Designing a nanobody against a bacterial HicB-like antitoxin

This site on a bacterial HicB-like antitoxin domain-containing protein posed a mixed chemical problem. A helix displayed nonpolar side chains among glutamates, beside a strand and loops bearing aspartates and backbone groups. A binder had to cover greasy surface while accommodating polar groups that are costly to remove from water.

Target sequence: MKYEMIIYWSEDDQAFIVEVPDLPGCISDGATYEEAVRNAQEAMAAWIEVARELGREIPQPTTRLLSA

Starting nanobody: EVQLVESGGGVVQPGGSLRLSCAASGFGNSRRVEYWYRQAAGIERELIASIIGRFAELYVDSVKGRFTISRDNSENTMYLQMNSLRAEDTGLYYCAAEILATVSGRRAEDYWGQGTLVTVSS

Structure prediction before any mutation:
Amino acid sequence: MKYEMIIYWSEDDQAFIVEVPDLPGCISDGATYEEAVRNAQEAMAAWIEVARELGREIPQPTTRLLSA
Amino acid sequence: EVQLVESGGGVVQPGGSLRLSCAASGFGNSRRVEYWYRQAAGIERELIASIIGRFAELYVDSVKGRFTISRDNSENTMYLQMNSLRAEDTGLYYCAAEILATVSGRRAEDYWGQGTLVTVSS
């Protein structure tokens, strides 16, 4: 899977948050960077599987160009 | 013991609203995928809505914009708010759940409720 992940620390949750912008609502968390990313990968896989069962189009990963 | 119990079904007129509840017990703090399915007479069950983890909510196109899935983690209860109901929404509505693995892949185990009947008629 090649979706972007945005990872940041949340003081309110006392956890690292991972958002997956191309998969609406696909958000995970964890106590460490590694845990948060692992949980996000599981959530992404589940999101895609459910979307397929619902007959929904799977969003393509966003292509980013490096800027100057 | 793992249990899912649906409630909130009933008879409504077209255009009306119902809110279904799915009370869950025995899951502990597991991360899970939760589902609403419906079954009309003579048809196989169809998935209509799902909530994955805390925030991802997905819907089949025929209910999108009319139904809203939500969860109250403090009460271990999932809801389906059904608005603008139509005759074709009539059926038996089931909640279901699948435990999301913490290390690798999803587990194949499914848990199902008994179903709650929704009838949309004049």

Every binding verdict here, like every structure, came from prediction rather than measurement. Numbering is sequential along each chain, not by an antibody scheme. Each trial was compared with the parent sequence, meaning the best design up to that point.

1. R to H at position 106, in CDR3, left computed binding about the same. Neither side chain held a steady contact with the target, so the arginine's charge was probably contributing little. The parent sequence was unchanged.

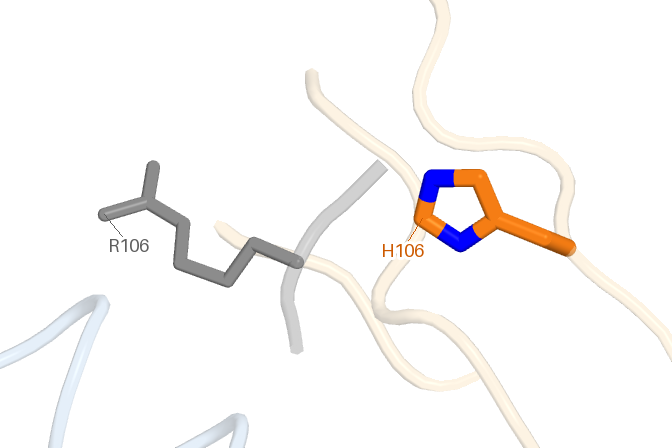
R to H at position 106, with no target residue near enough to draw; close-ups show old side chains in gray, new ones in orange and target residues in blue. Dashes in these pictures mark polar contacts in a single prediction; the discussion ignores those that don't recur across predictions.

2. T to L at position 102 and S to G at position 104, both in CDR3, together came out level in the prediction. Threonine had grazed the target's E42, and leucine only brushed its R38 and E42. Position 104 had no lasting contact in either form. Neither edit was kept.

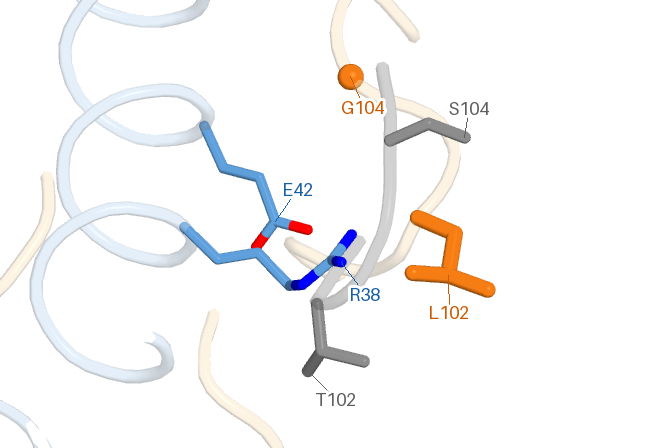
T to L at position 102 and S to G at position 104, with target R38 and E42.

3. T to P at position 102 made no appreciable predicted difference and was set aside. Proline, like threonine, only skimmed the target's E42, suggesting that this part of CDR3 tolerated quite different shapes in this parent sequence.

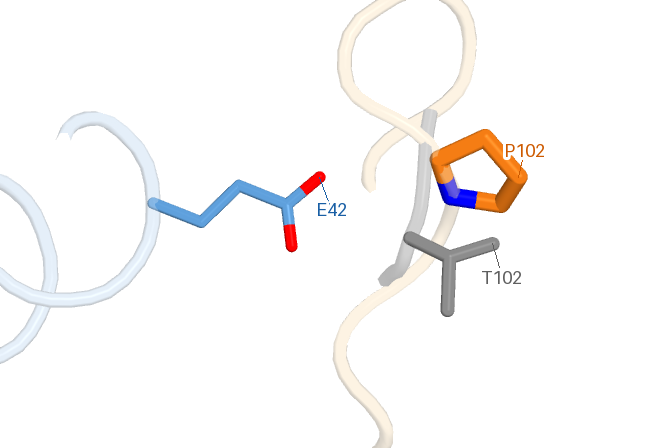
T to P at position 102, with target E42.

4. Y to P at position 35, in CDR1, gave a predicted loss and was dropped. The tyrosine had rested against the target's V50, but the variant could not be placed reliably, so its contacts were unknown. Proline restricts the backbone and lacks an amide hydrogen, so it may have disturbed the nanobody's fold besides removing the ring.

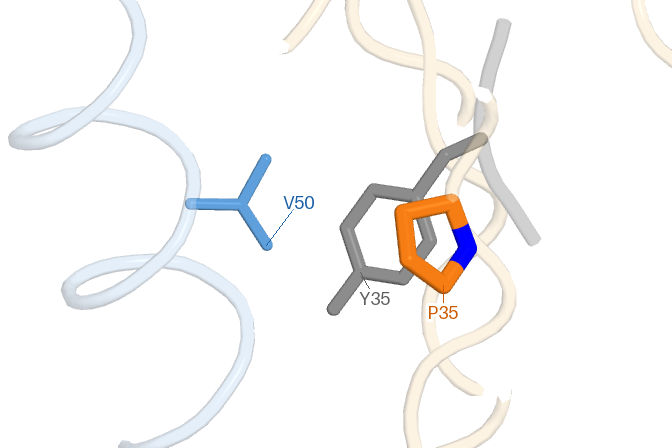
Y to P at position 35, with target V50.

5. F to G at position 55, in CDR2, and S to E at position 104, in CDR3, came out ahead in the prediction. Phenylalanine had lain against the target's G25 and I27, whereas glycine scarcely reached G25. Position 104 still had no steady partner, and the binder's Y37 gained packing against the target's E53. Glycine may have let CDR2 settle more comfortably, but the trial did not separate the edits. Both entered the parent sequence.

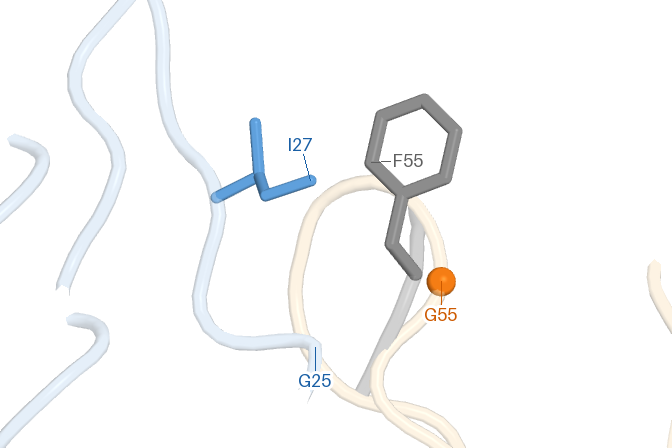
F to G at position 55, with target G25 and I27.

6. With R to H at position 31, in CDR1, computed binding went down. Arginine had formed a salt bridge with the target's E42, and both hydrogen-bonded to and packed against its N39. Histidine retained only the packing, probably because it is shorter and mostly uncharged. Arginine stayed.

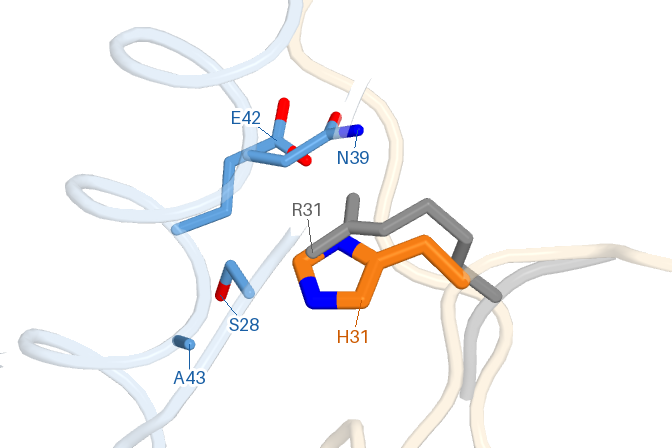
R to H at position 31, with target S28, N39, E42 and A43.

7. R to A at position 31 and G to H at position 55 produced a large predicted loss. Alanine gave up the arginine's contacts with target N39 and E42, while histidine settled against target I27. The binder's R54 lost its packing on I27 and its salt bridge to target D13, and its Y37 stopped packing against target E53. Histidine may have displaced R54, though the damage could not be assigned to either edit alone. Both were discarded.

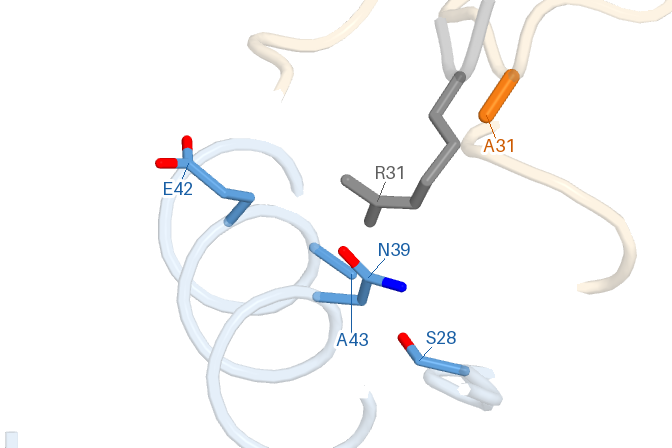
R to A at position 31, with target S28, N39, E42 and A43.

8. E to R at position 98, in CDR3, brought a predicted gain. The glutamate had found no steady partner, but arginine formed a salt bridge with the target's E49. A long, positive side chain plausibly suited this acidic helix better than a negative one. The edit was carried forward.

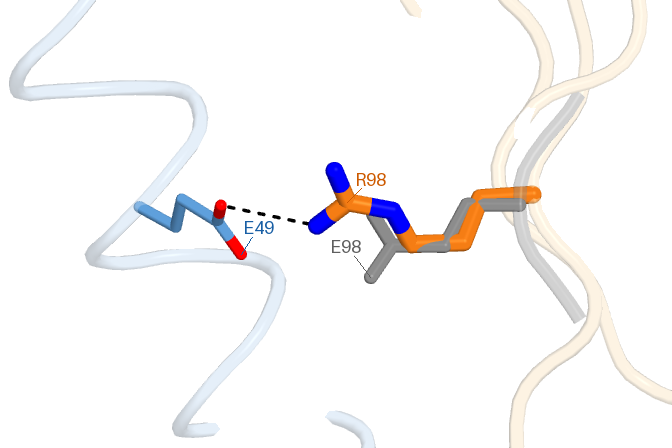
E to R at position 98, with target E49.

9. After D to K at position 110, also in CDR3, computed binding went up. Aspartate had made no stable contact, whereas lysine paired with the target's E53. The binder's R107 gained a salt bridge to target E49, and its L100 packed against target E42 and A43, although its R31 stopped packing on target N39. The charge reversal may have helped the whole loop approach the acidic helix. Lysine joined the parent sequence.

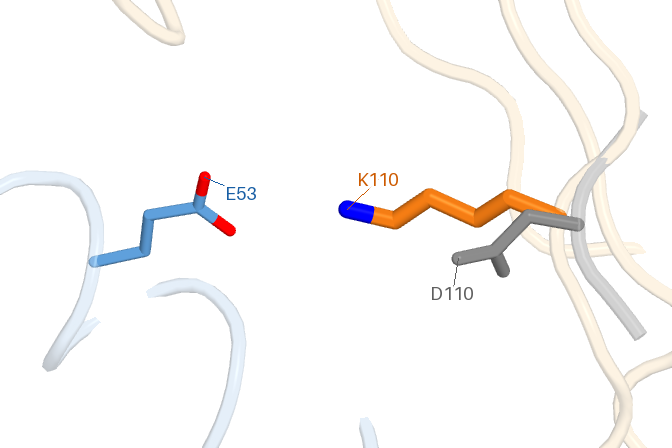
D to K at position 110, with target E53.

10. R to K at position 107, in CDR3, was expected neither to help nor to hurt. Both residues lay against the target's E49 and formed a salt bridge with it, so either positive group seemed adequate. The parent sequence kept arginine.

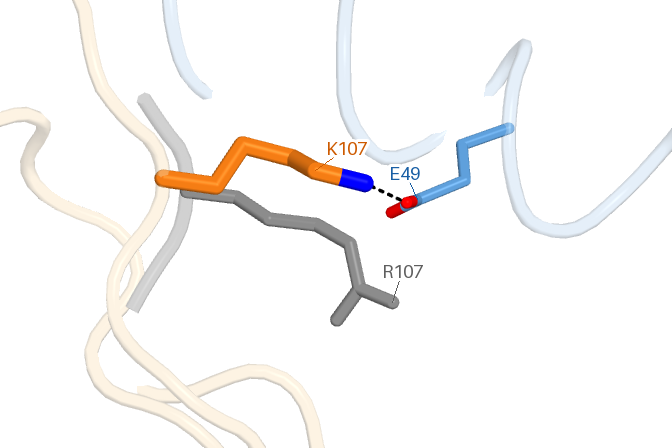
R to K at position 107, with target E49.

11. L to M at position 58, in CDR2, came out ahead in the prediction and was adopted. Leucine had covered the target's W47 and V50, and methionine extended that coverage to A51 and L54. Its longer, flexible chain probably fitted this nonpolar patch more fully. The binder's R31 also regained packing on target N39, and its R54 packed against target D29.

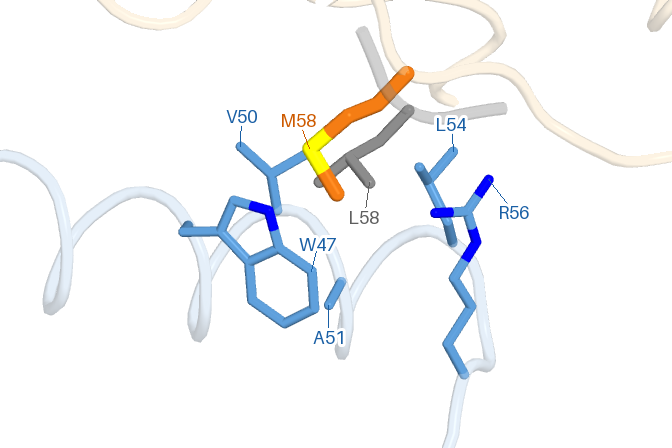
L to M at position 58, with target W47, V50, A51, L54 and R56.

12. G to A at position 55 was expected to hurt. Both residues made only glancing contact with the target's G25 and I27, but the binder's neighbouring R54 lost packing against target S28 and D29, and its T102 lost a hydrogen bond to target E42. Glycine allows backbone angles that other residues disfavor, so even a methyl group may have shifted the loop. Glycine remained.

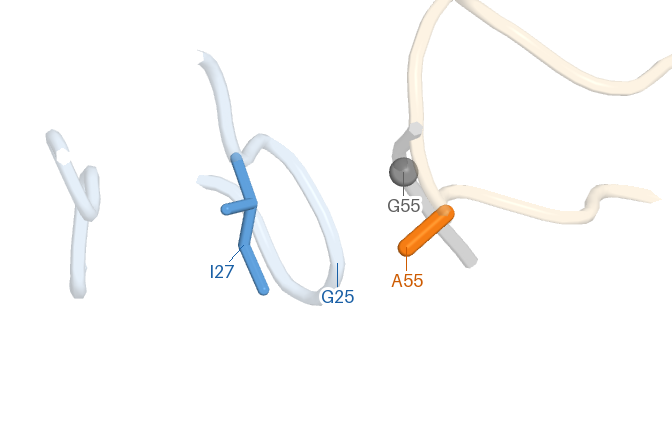
G to A at position 55, with target G25 and I27.

13. R to Y at position 54, in CDR2, sent computed binding sharply down. Tyrosine preserved the packing along the target's I27, S28 and D29, but not the salt bridges to its D13 and D29. Hydrogen bonds involving backbone also disappeared between binder R31, A56 and T102 and target D29, G25 and E42, respectively. The arginine's charge appeared to anchor a wider network, and the edit was not kept.

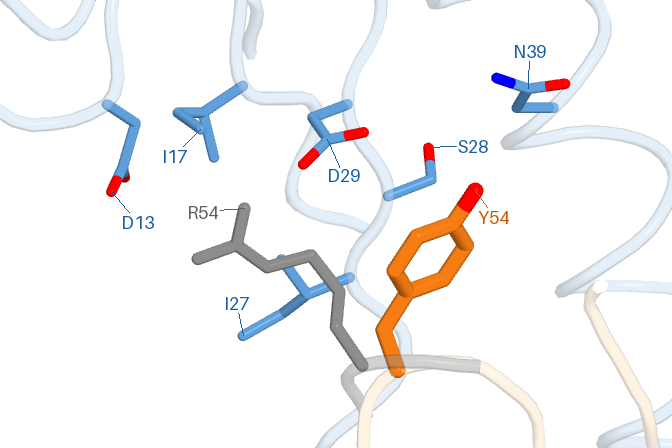
R to Y at position 54, with target D13, I27, S28 and D29.

14. V to D at position 33, in CDR1, came out far behind in the prediction and was dropped. Valine had lightly touched the target's A46 and V50, and aspartate grazed only A46. Some contacts formed elsewhere, including a backbone hydrogen bond from binder R54 to target I27, but binder R31, Y37 and I52 lost packing on target N39, E53 and W47, respectively. Placing a carboxylate beside nonpolar surface on an acidic helix was probably costly.

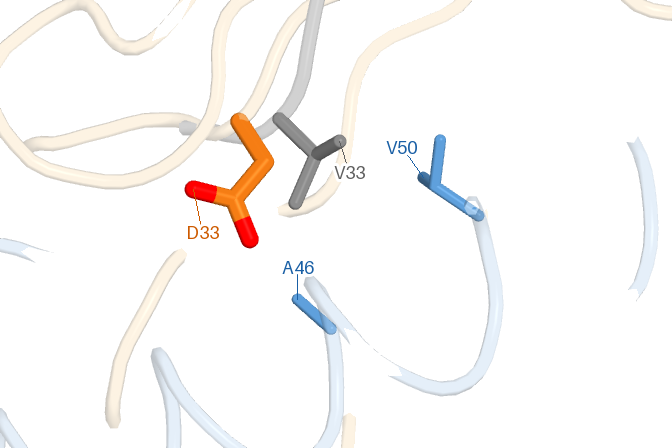
V to D at position 33, with target A46 and V50.

15. I to Y at position 52, in CDR2, caused a large predicted loss. Isoleucine had nestled against the target's A46, W47 and V50, whereas tyrosine lay on A43, which the binder's L100 no longer covered. The binder's R31 switched from target D29 to E42, and its V60 gained contact with target L54. The ring was apparently too bulky for the original seat, and isoleucine was retained.

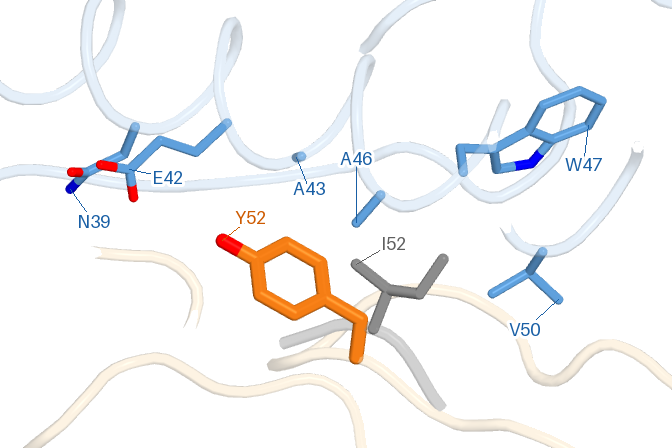
I to Y at position 52, with target A43, A46, W47 and V50.

16. R to Y at position 54, combined with M to L at position 58, lowered computed binding. Tyrosine again lacked the salt bridges to target D13 and D29, and leucine gave up target A51 and L54. The loss was milder than with tyrosine alone, which the contacts did not explain. Neither edit was carried forward.

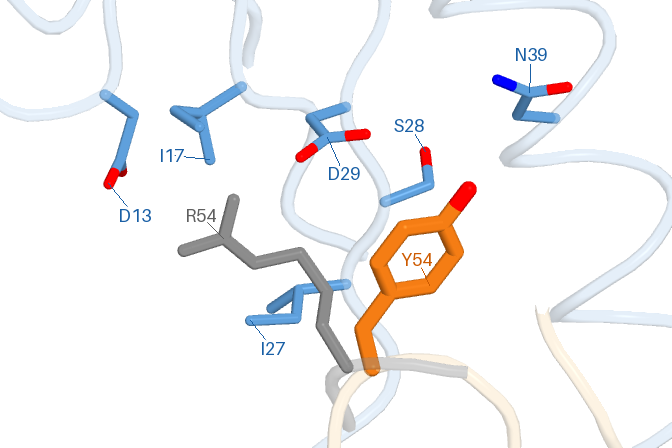
R to Y at position 54, with target D13, I17, I27, S28, D29 and N39.

17. R to W at position 54 came out behind in the prediction. Tryptophan kept the packing on target I27, S28 and D29, reached N39 and A43, and hydrogen-bonded to D29. However, the salt bridges vanished, as did the hydrogen bonds from binder R31 and A56 to the target's backbone. Broader coverage seemingly could not replace the charge, so arginine stayed.

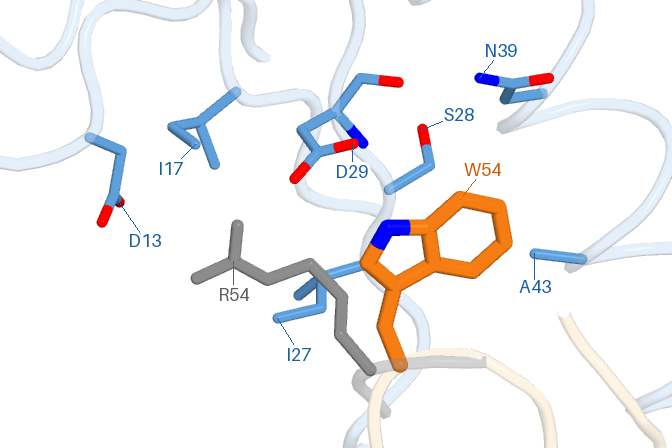
R to W at position 54, with target D13, I27, S28, D29, N39 and A43.

18. G to D at position 55 gave a predicted loss and was not adopted. Aspartate, like glycine, hardly touched the target's G25 and I27, while binder R54 and T102 lost the same contacts as with alanine. That shared pattern suggested that losing glycine mattered more than adding a charge.

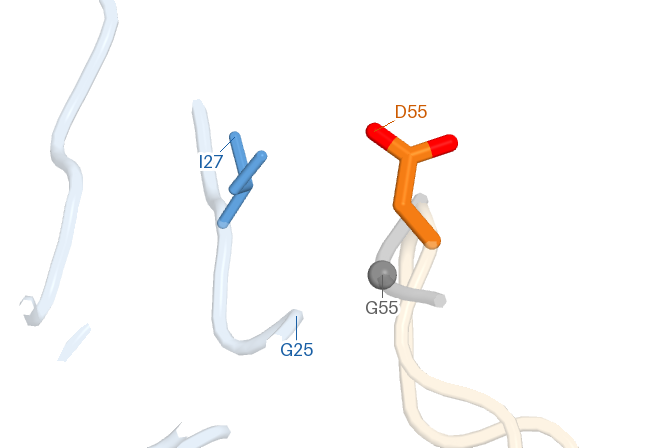
G to D at position 55, with target G25 and I27.

The best design overall was the parent sequence from trial 11, far ahead of the start in predicted binding. It carried G55, M58, R98, E104 and K110.

Final nanobody: EVQLVESGGGVVQPGGSLRLSCAASGFGNSRRVEYWYRQAAGIERELIASIIGRGAEMYVDSVKGRFTISRDNSENTMYLQMNSLRAEDTGLYYCAARILATVEGRRAEKYWGQGTLVTVSS

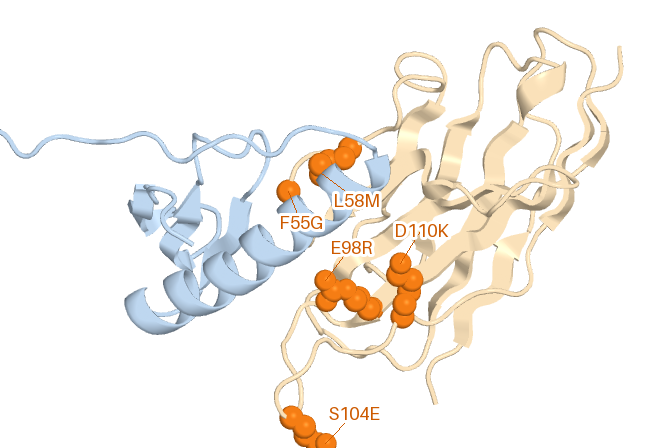
The final complex, with the target pale blue, the binder pale orange and side chains that differ from the start as orange spheres.

Against this target, the predictions favored a closely fitted nonpolar core. The binder's I52 and M58 covered the helix around target W47 and V50, supported by binder L47 and S50, while binder Y37 hydrogen-bonded to target E53. Around that core they favored positive side chains: binder R54 for target D13 and D29, R31 for target D29 (E42 in earlier models), and R98 plus arginine or lysine at 107 for target E49. Lysine was also preferred to aspartate at binder position 110, although its salt bridge was not among the final model's contacts. Glycine suited position 55, between the binder's R54 and the backbone hydrogen bond from its A56 to target G25.

The predictions argued against removing the binder's charge at 31 or 54, adding a side chain at 55, or placing aspartate at 33, proline at 35 or tyrosine at 52. Touching more of the target was not enough when it cost a charge pair or the fit of a neighbouring residue.